The binder covers a patch of a DUF4440 domain-containing protein from Actinomycetes where helices, strands and loops meet, mixing hydrophobic side chains with polar and charged ones. This binder is a nanobody, numbered sequentially along its chain rather than by an antibody scheme. All structures and binding outcomes here come from computation, not measurement.

Target sequence: MIPAPEPRIIREIEDHHAVLERWLGTVADPALLTEFIGAHTADFSLVTTDGHVVSGDQLADSLRGAGGAVPGLRVVITAVEVQIATAEVAIARFTETHHTETGTGSGVRVVTAVLIPAPAARNGLRWRSVHETLRTD

Starting nanobody: QVQLVESGGGMVQPGGSLRLSCAASGFTFGIYGMSWVRRAPGKGPEWVSTIYRFSGITNYADSVKGRFTISRDNAKNTLYLQMNSLKPEDTALYYCAAELLLVDMTHWGQGTQVTVSS

Problem 1. Binder Ile31, in CDR1, rests against target Gly65 and Ala66, while binder Asn59, in CDR2, has no steady contact. What do I31N and N59H do?

Solution. The pair is predicted to be damaging, and the starting design stays. The variant cannot be placed reliably, so contacts offer no explanation.

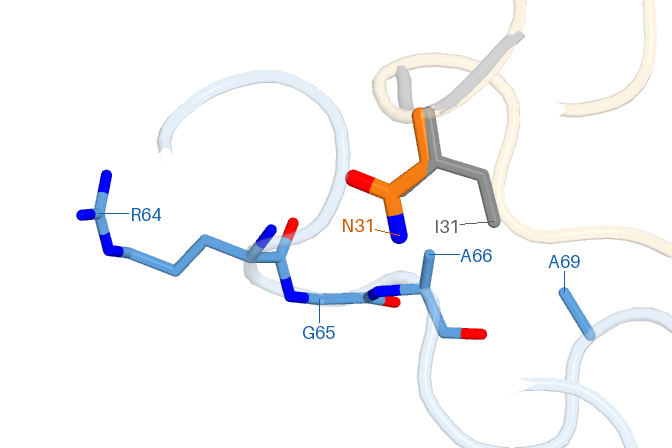
I31N overlaid on the earlier pose, with the old side chain gray, the new one orange and target Arg64, Gly65, Ala66 and Ala69 blue. Here and below, any dashes link polar atoms that lie close in one sampled model; the text goes by what most predictions agree on, which may be fewer bonds.

Problem 2. In CDR3, Asp104 touches target Gly105 and hydrogen-bonds to target His98 and the Ser106 and Gly107 backbone. Does removing its charge with D104N matter?

Solution. D104N is predicted to be tolerated, without gain, and is not kept. The similarly sized amide preserves those bonds and adds one to target Arg109, suggesting that the charge is dispensable.

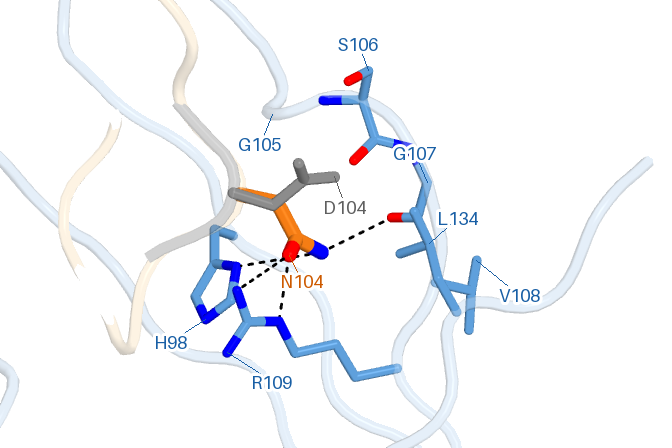
D104N near target His98, Ser106, Gly107 and Arg109.

Problem 3. Binder Ile57 has no steady partner, and Met105 grazes target His98, Thr100 and Gly103 through Gly105. How do I57E and M105L fare?

Solution. They are predicted to be tolerated, and the best design so far stands. Leu105 meets target Thr100 and Gly105 while Glu57 stays unengaged, so the interface probably changes little.

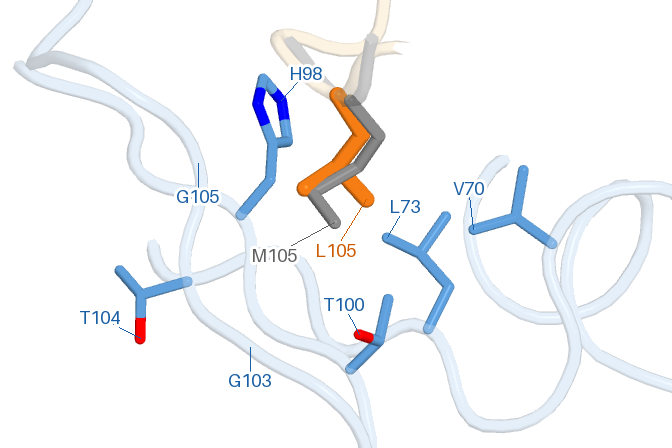
M105L near target His98, Thr100 and Gly105.

Problem 4. Binder Val103 lies against target Leu73 and His98, whereas Asn59 lacks a stable contact. What follows from N59L with V103W?

Solution. This variant is predicted to be damaging and is dropped. No dependable pose emerges. Tryptophan may be too bulky for valine's place, though its effect is not isolated.

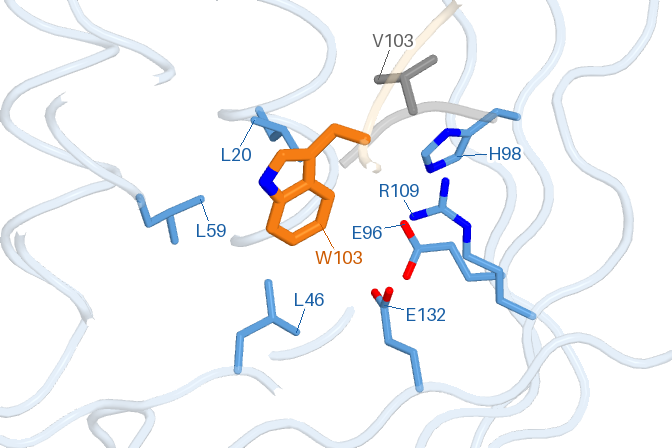
V103W with target Leu20, Leu46, His98 and Arg109.

Problem 5. Binder Tyr52 hydrogen-bonds to target Asp50, and Asp104 holds target His98 and the Gly105 to Gly107 loop. What about Y52F with D104N?

Solution. Predicted to be tolerated but no better, the pair is set aside. Phe52 lacks the hydroxyl and loses its bond, while binder Arg53 pairs with target Asp50 and Asn104 bonds to target Arg109, perhaps compensating.

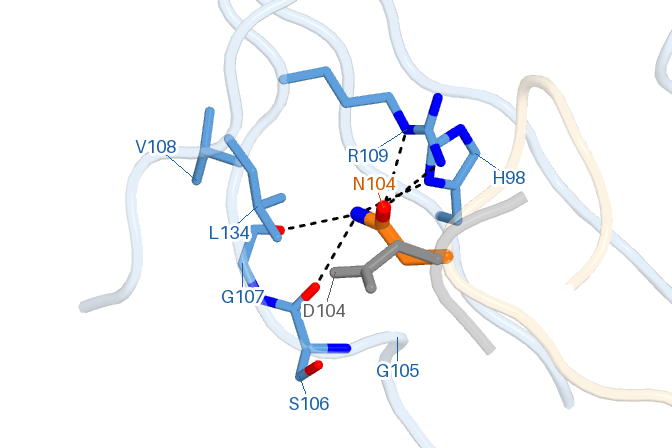
D104N beside target His98, Gly105, Ser106 and Arg109.

Problem 6. In CDR1, Gly33 makes no steady contact, while Asp104 holds the same target loop. What happens with G33K and D104N?

Solution. The combination is predicted to be advantageous and becomes the best design so far. Lys33 forms a salt bridge with target Asp50, and Asn104 again reaches target Arg109. Since D104N alone was neutral, the new charge pair probably supplies the gain.

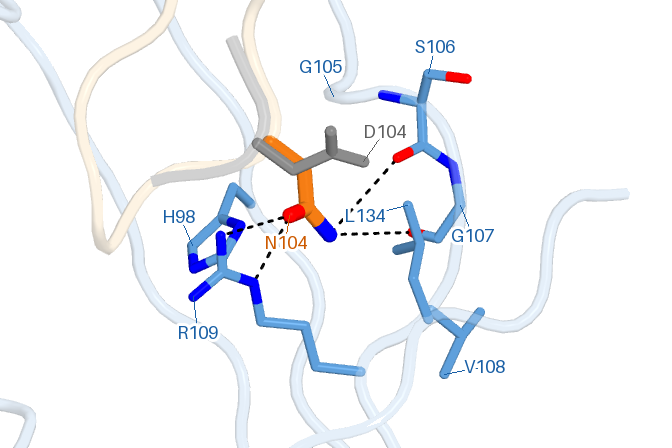
D104N among target His98, Gly105, Gly107 and Arg109.

Problem 7. Binder Ile57 now brushes target Gln58, and Leu100 in CDR3 skims target Ala69, Val70 and Arg109. What do I57E and L100Y bring?

Solution. Together they are predicted to be advantageous, and both are carried forward. The pose shifts: Tyr100 settles on target Ala69 and Val70, binder Arg53 bridges to target Asp50, and Glu57 has no steady partner. The larger ring may fill space that leucine left open, but neither mutation is tested alone.

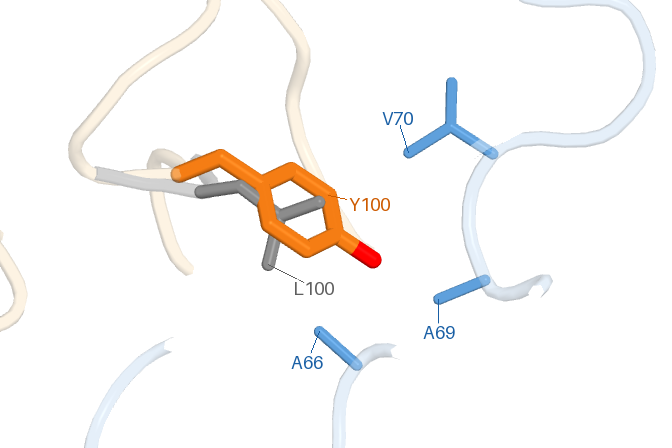
L100Y near target Ala66, Ala69 and Val70.

Problem 8. Binder Leu101 sits against target Leu46, Thr48 and Leu59. How does L101F compare?

Solution. Phenylalanine is predicted to be tolerated, with no net benefit, so leucine stays. The ring keeps those contacts and adds target Val54, which binder Phe54 loses, suggesting an even trade in hydrophobic packing.

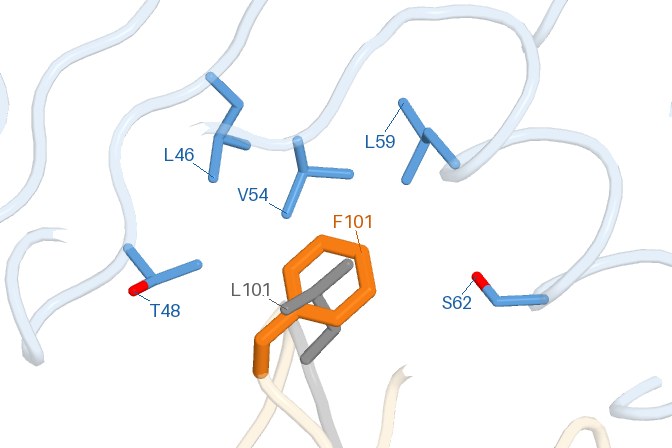
L101F with target Leu46, Thr48, Val54 and Leu59.

Problem 9. In CDR2, Ser55 only just reaches target His52. What does S55Y do?

Solution. The mutation is predicted to be tolerated, changing little, and is not adopted. Tyr55 finds no lasting contact, so its ring probably contributes little.

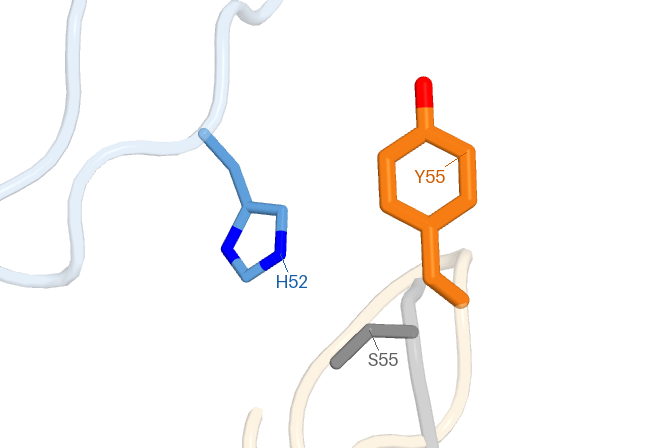
S55Y near target His52.

Problem 10. Binder Arg53 pairs with target Asp50 and contacts target His52, while Leu101 covers target Leu46, Thr48 and Leu59. What comes of R53T with L101N?

Solution. These mutations are predicted to be damaging, and neither is kept. Thr53 loses the salt bridge, and Asn101 retains only a backbone bond to target Arg109. Lost charge pairing, lost hydrophobic packing or both could be responsible.

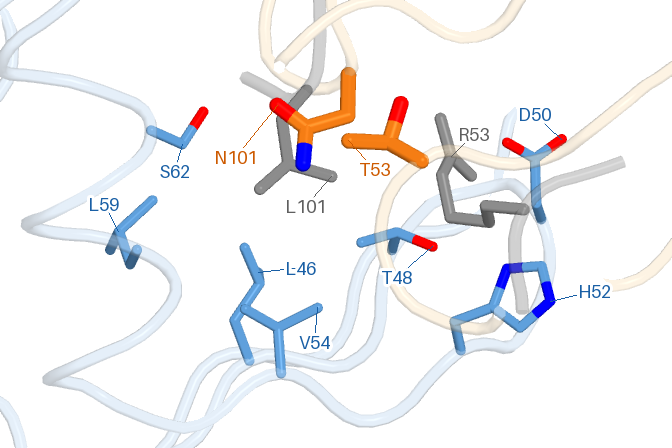
L101N and R53T with target Leu46, Asp50, His52 and Leu59.

Problem 11. Binder Arg53 engages target Asp50 and His52, and Asn104 bonds to target His98, Ser106, Gly107 and Arg109. How do R53S and N104Q fare?

Solution. The variant is predicted to be severely damaging and is discarded. In a shifted pose, Ser53 has no steady partner and Gln104 loses the bond to target Gly107. The longer amide may fit the loop poorly, compounding the missing salt bridge.

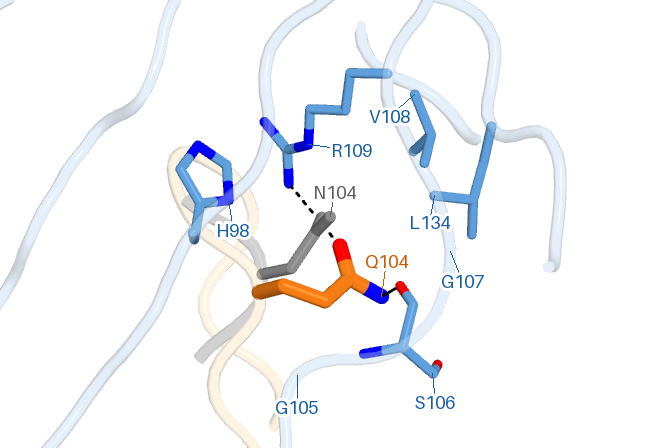
N104Q near target His98, Ser106, Gly107 and Arg109.

Problem 12. Binder Tyr32 bonds to the backbone of target Ser62, and Val103 nestles against target Leu24 and His98. What results from Y32N with V103Q?

Solution. Predicted to be highly damaging, both are left behind. The binder moves, Asn32 merely grazes target Asp50, and Gln103 keeps only a backbone bond to target Arg109. A polar amide plausibly suits valine's hydrophobic site badly, though Y32N may share the blame.

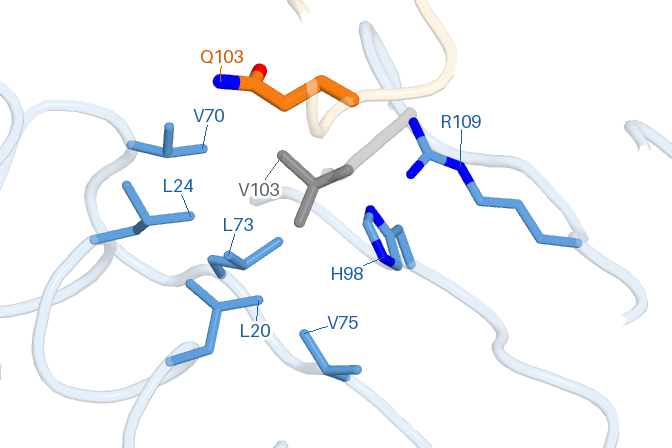
V103Q with target Leu24, Leu73, His98 and Arg109.

Problem 13. With Tyr32 still on target Ser62 and Val103 on target Leu24 and His98, what do Y32Q and V103E do?

Solution. They are predicted to be damaging, leaving the best design so far unchanged. As the pose shifts, Gln32 bonds to target Thr48 and Glu103 touches target Val70. These contacts may not repay the cost of putting a charge beside hydrophobic residues.

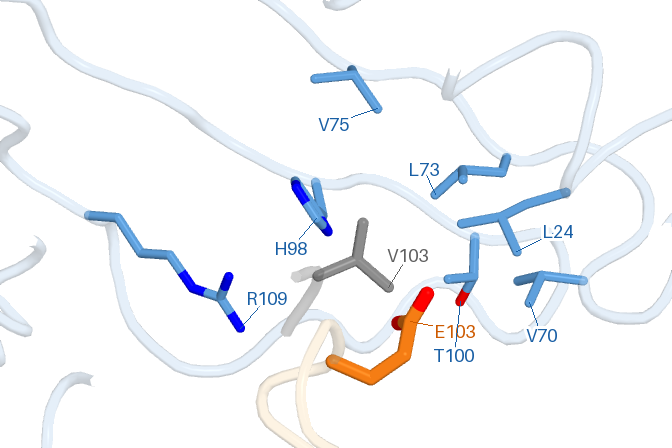
V103E with target Leu24, Val70, Leu73 and His98.

Problem 14. Binder Leu102 fits among target Leu20, Phe36, Leu59 and Leu63, and Val103 meets target Leu24 and His98. What about L102V with V103G?

Solution. This pairing is predicted to be severely damaging and is rejected. With no trustworthy pose, the cause is uncertain, but smaller side chains would bury less hydrophobic surface, and glycine could loosen CDR3.

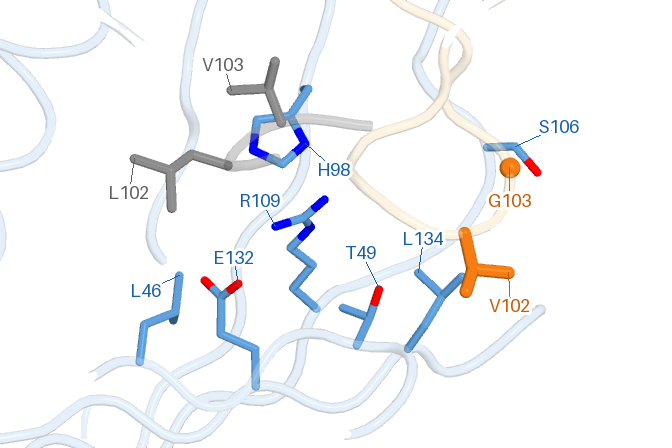
L102V and V103G overlaid on the earlier pose, with target Leu46, His98 and Arg109.

Problem 15. Binder Leu101 contacts target Leu46, Thr48 and Leu59, while Val103 contacts target Leu24 and His98. How do L101Q and V103Q fare?

Solution. The two glutamines are predicted to be highly damaging and are not retained. The binder's position is unresolved. Making both neighbours of binder Leu102 polar probably spoils the loop's hydrophobic fit.

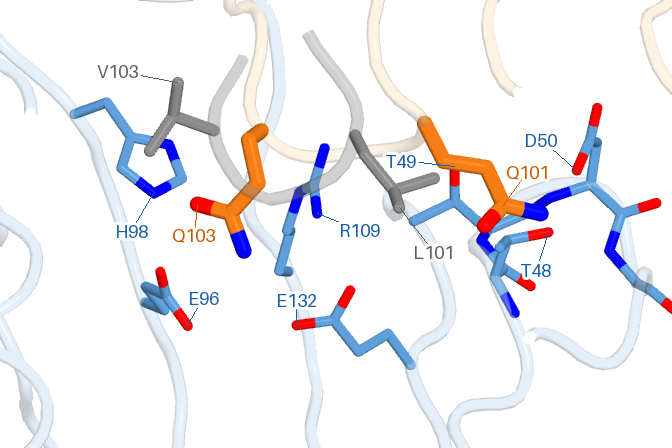
L101Q and V103Q overlaid on the earlier pose, with target Thr48, Asp50, His98 and Arg109.

Problem 16. Binder Ile31 now leans on target Ser62, and Val103 on target Leu24 and His98. What follows from I31S with V103D?

Solution. The change is predicted to be severely damaging and is dropped. No reliable placement is found. Burying aspartate would likely be costly, although its effect cannot be separated from that of I31S.

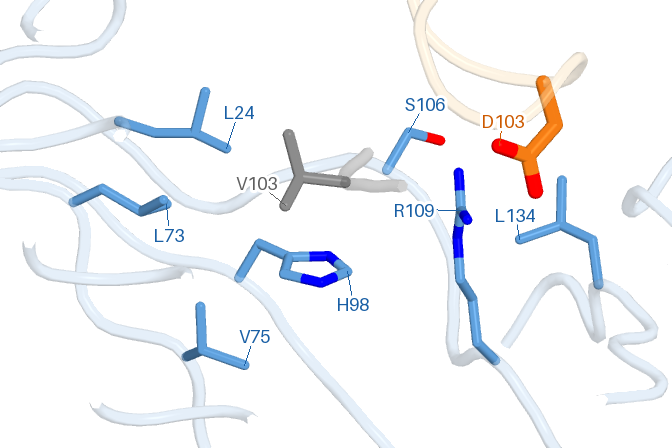
V103D overlaid on the earlier pose, with target Leu24, Leu73 and His98.

Problem 17. Binder Met105 lies along target His98, His99, Thr100 and Gly105. What does M105L do here?

Solution. Leucine is predicted to be advantageous and is kept. It meets target Val70 in a shifted pose, where binder Phe29 gains target Arg64 and binder Tyr32 trades target Ser62 for Thr48. Binder Arg53 loses its bridge to target Asp50. The branched side chain may help reseat the binder. Since M105L with I57E was neutral earlier, the benefit seems to depend on the surrounding mutations.

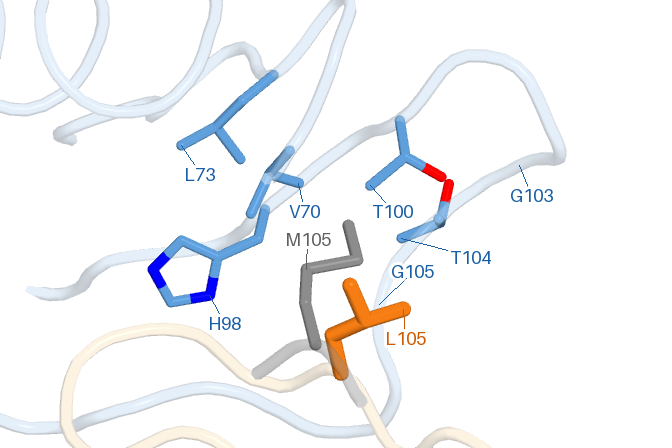
M105L near target Val70, Leu73, His98 and Thr100.

The best design overall carries G33K, I57E, L100Y, D104N and M105L. It is predicted to bind far better than the starting nanobody, through a confidently modelled interface.

Final sequence: QVQLVESGGGMVQPGGSLRLSCAASGFTFGIYKMSWVRRAPGKGPEWVSTIYRFSGETNYADSVKGRFTISRDNAKNTLYLQMNSLKPEDTALYYCAAEYLLVNLTHWGQGTQVTVSS

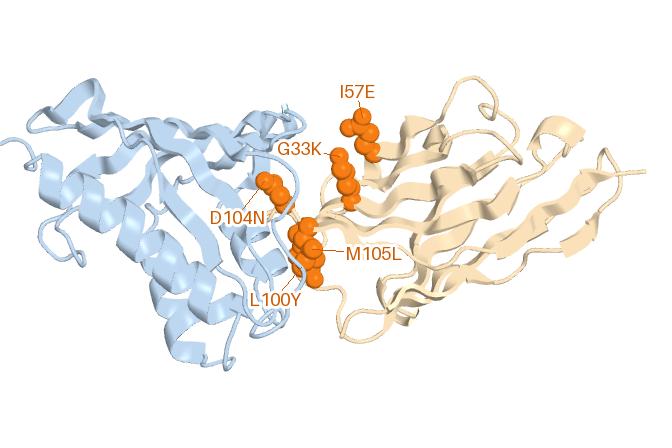
The final complex, with the target pale blue, the binder pale orange and side chains that differ from the start as orange spheres.

The predictions favor a hydrophobic CDR3: Leu101 on target Leu46, Leu102 among target Leu20, Leu59 and Leu63, Val103 against target Leu73 and His98, and Tyr100 and Leu105 on target Val70. Binder position 101 also accepts phenylalanine. Position 104 suits a short polar side chain, asparagine or aspartate, that bonds to the backbone of target Ser106 and Gly107. Outside CDR3, the favored design sets positive charges against acids, with Lys33 at target Asp50 and Arg53 at target Asp61.

The predictions disfavor polar residues at binder position 101, shrinking Leu102, replacing Arg53 with a small polar residue, and exchanging Val103 for glycine, tryptophan or a polar or acidic side chain. Each of these warnings rests on paired mutations, with the one about Val103 recurring most often.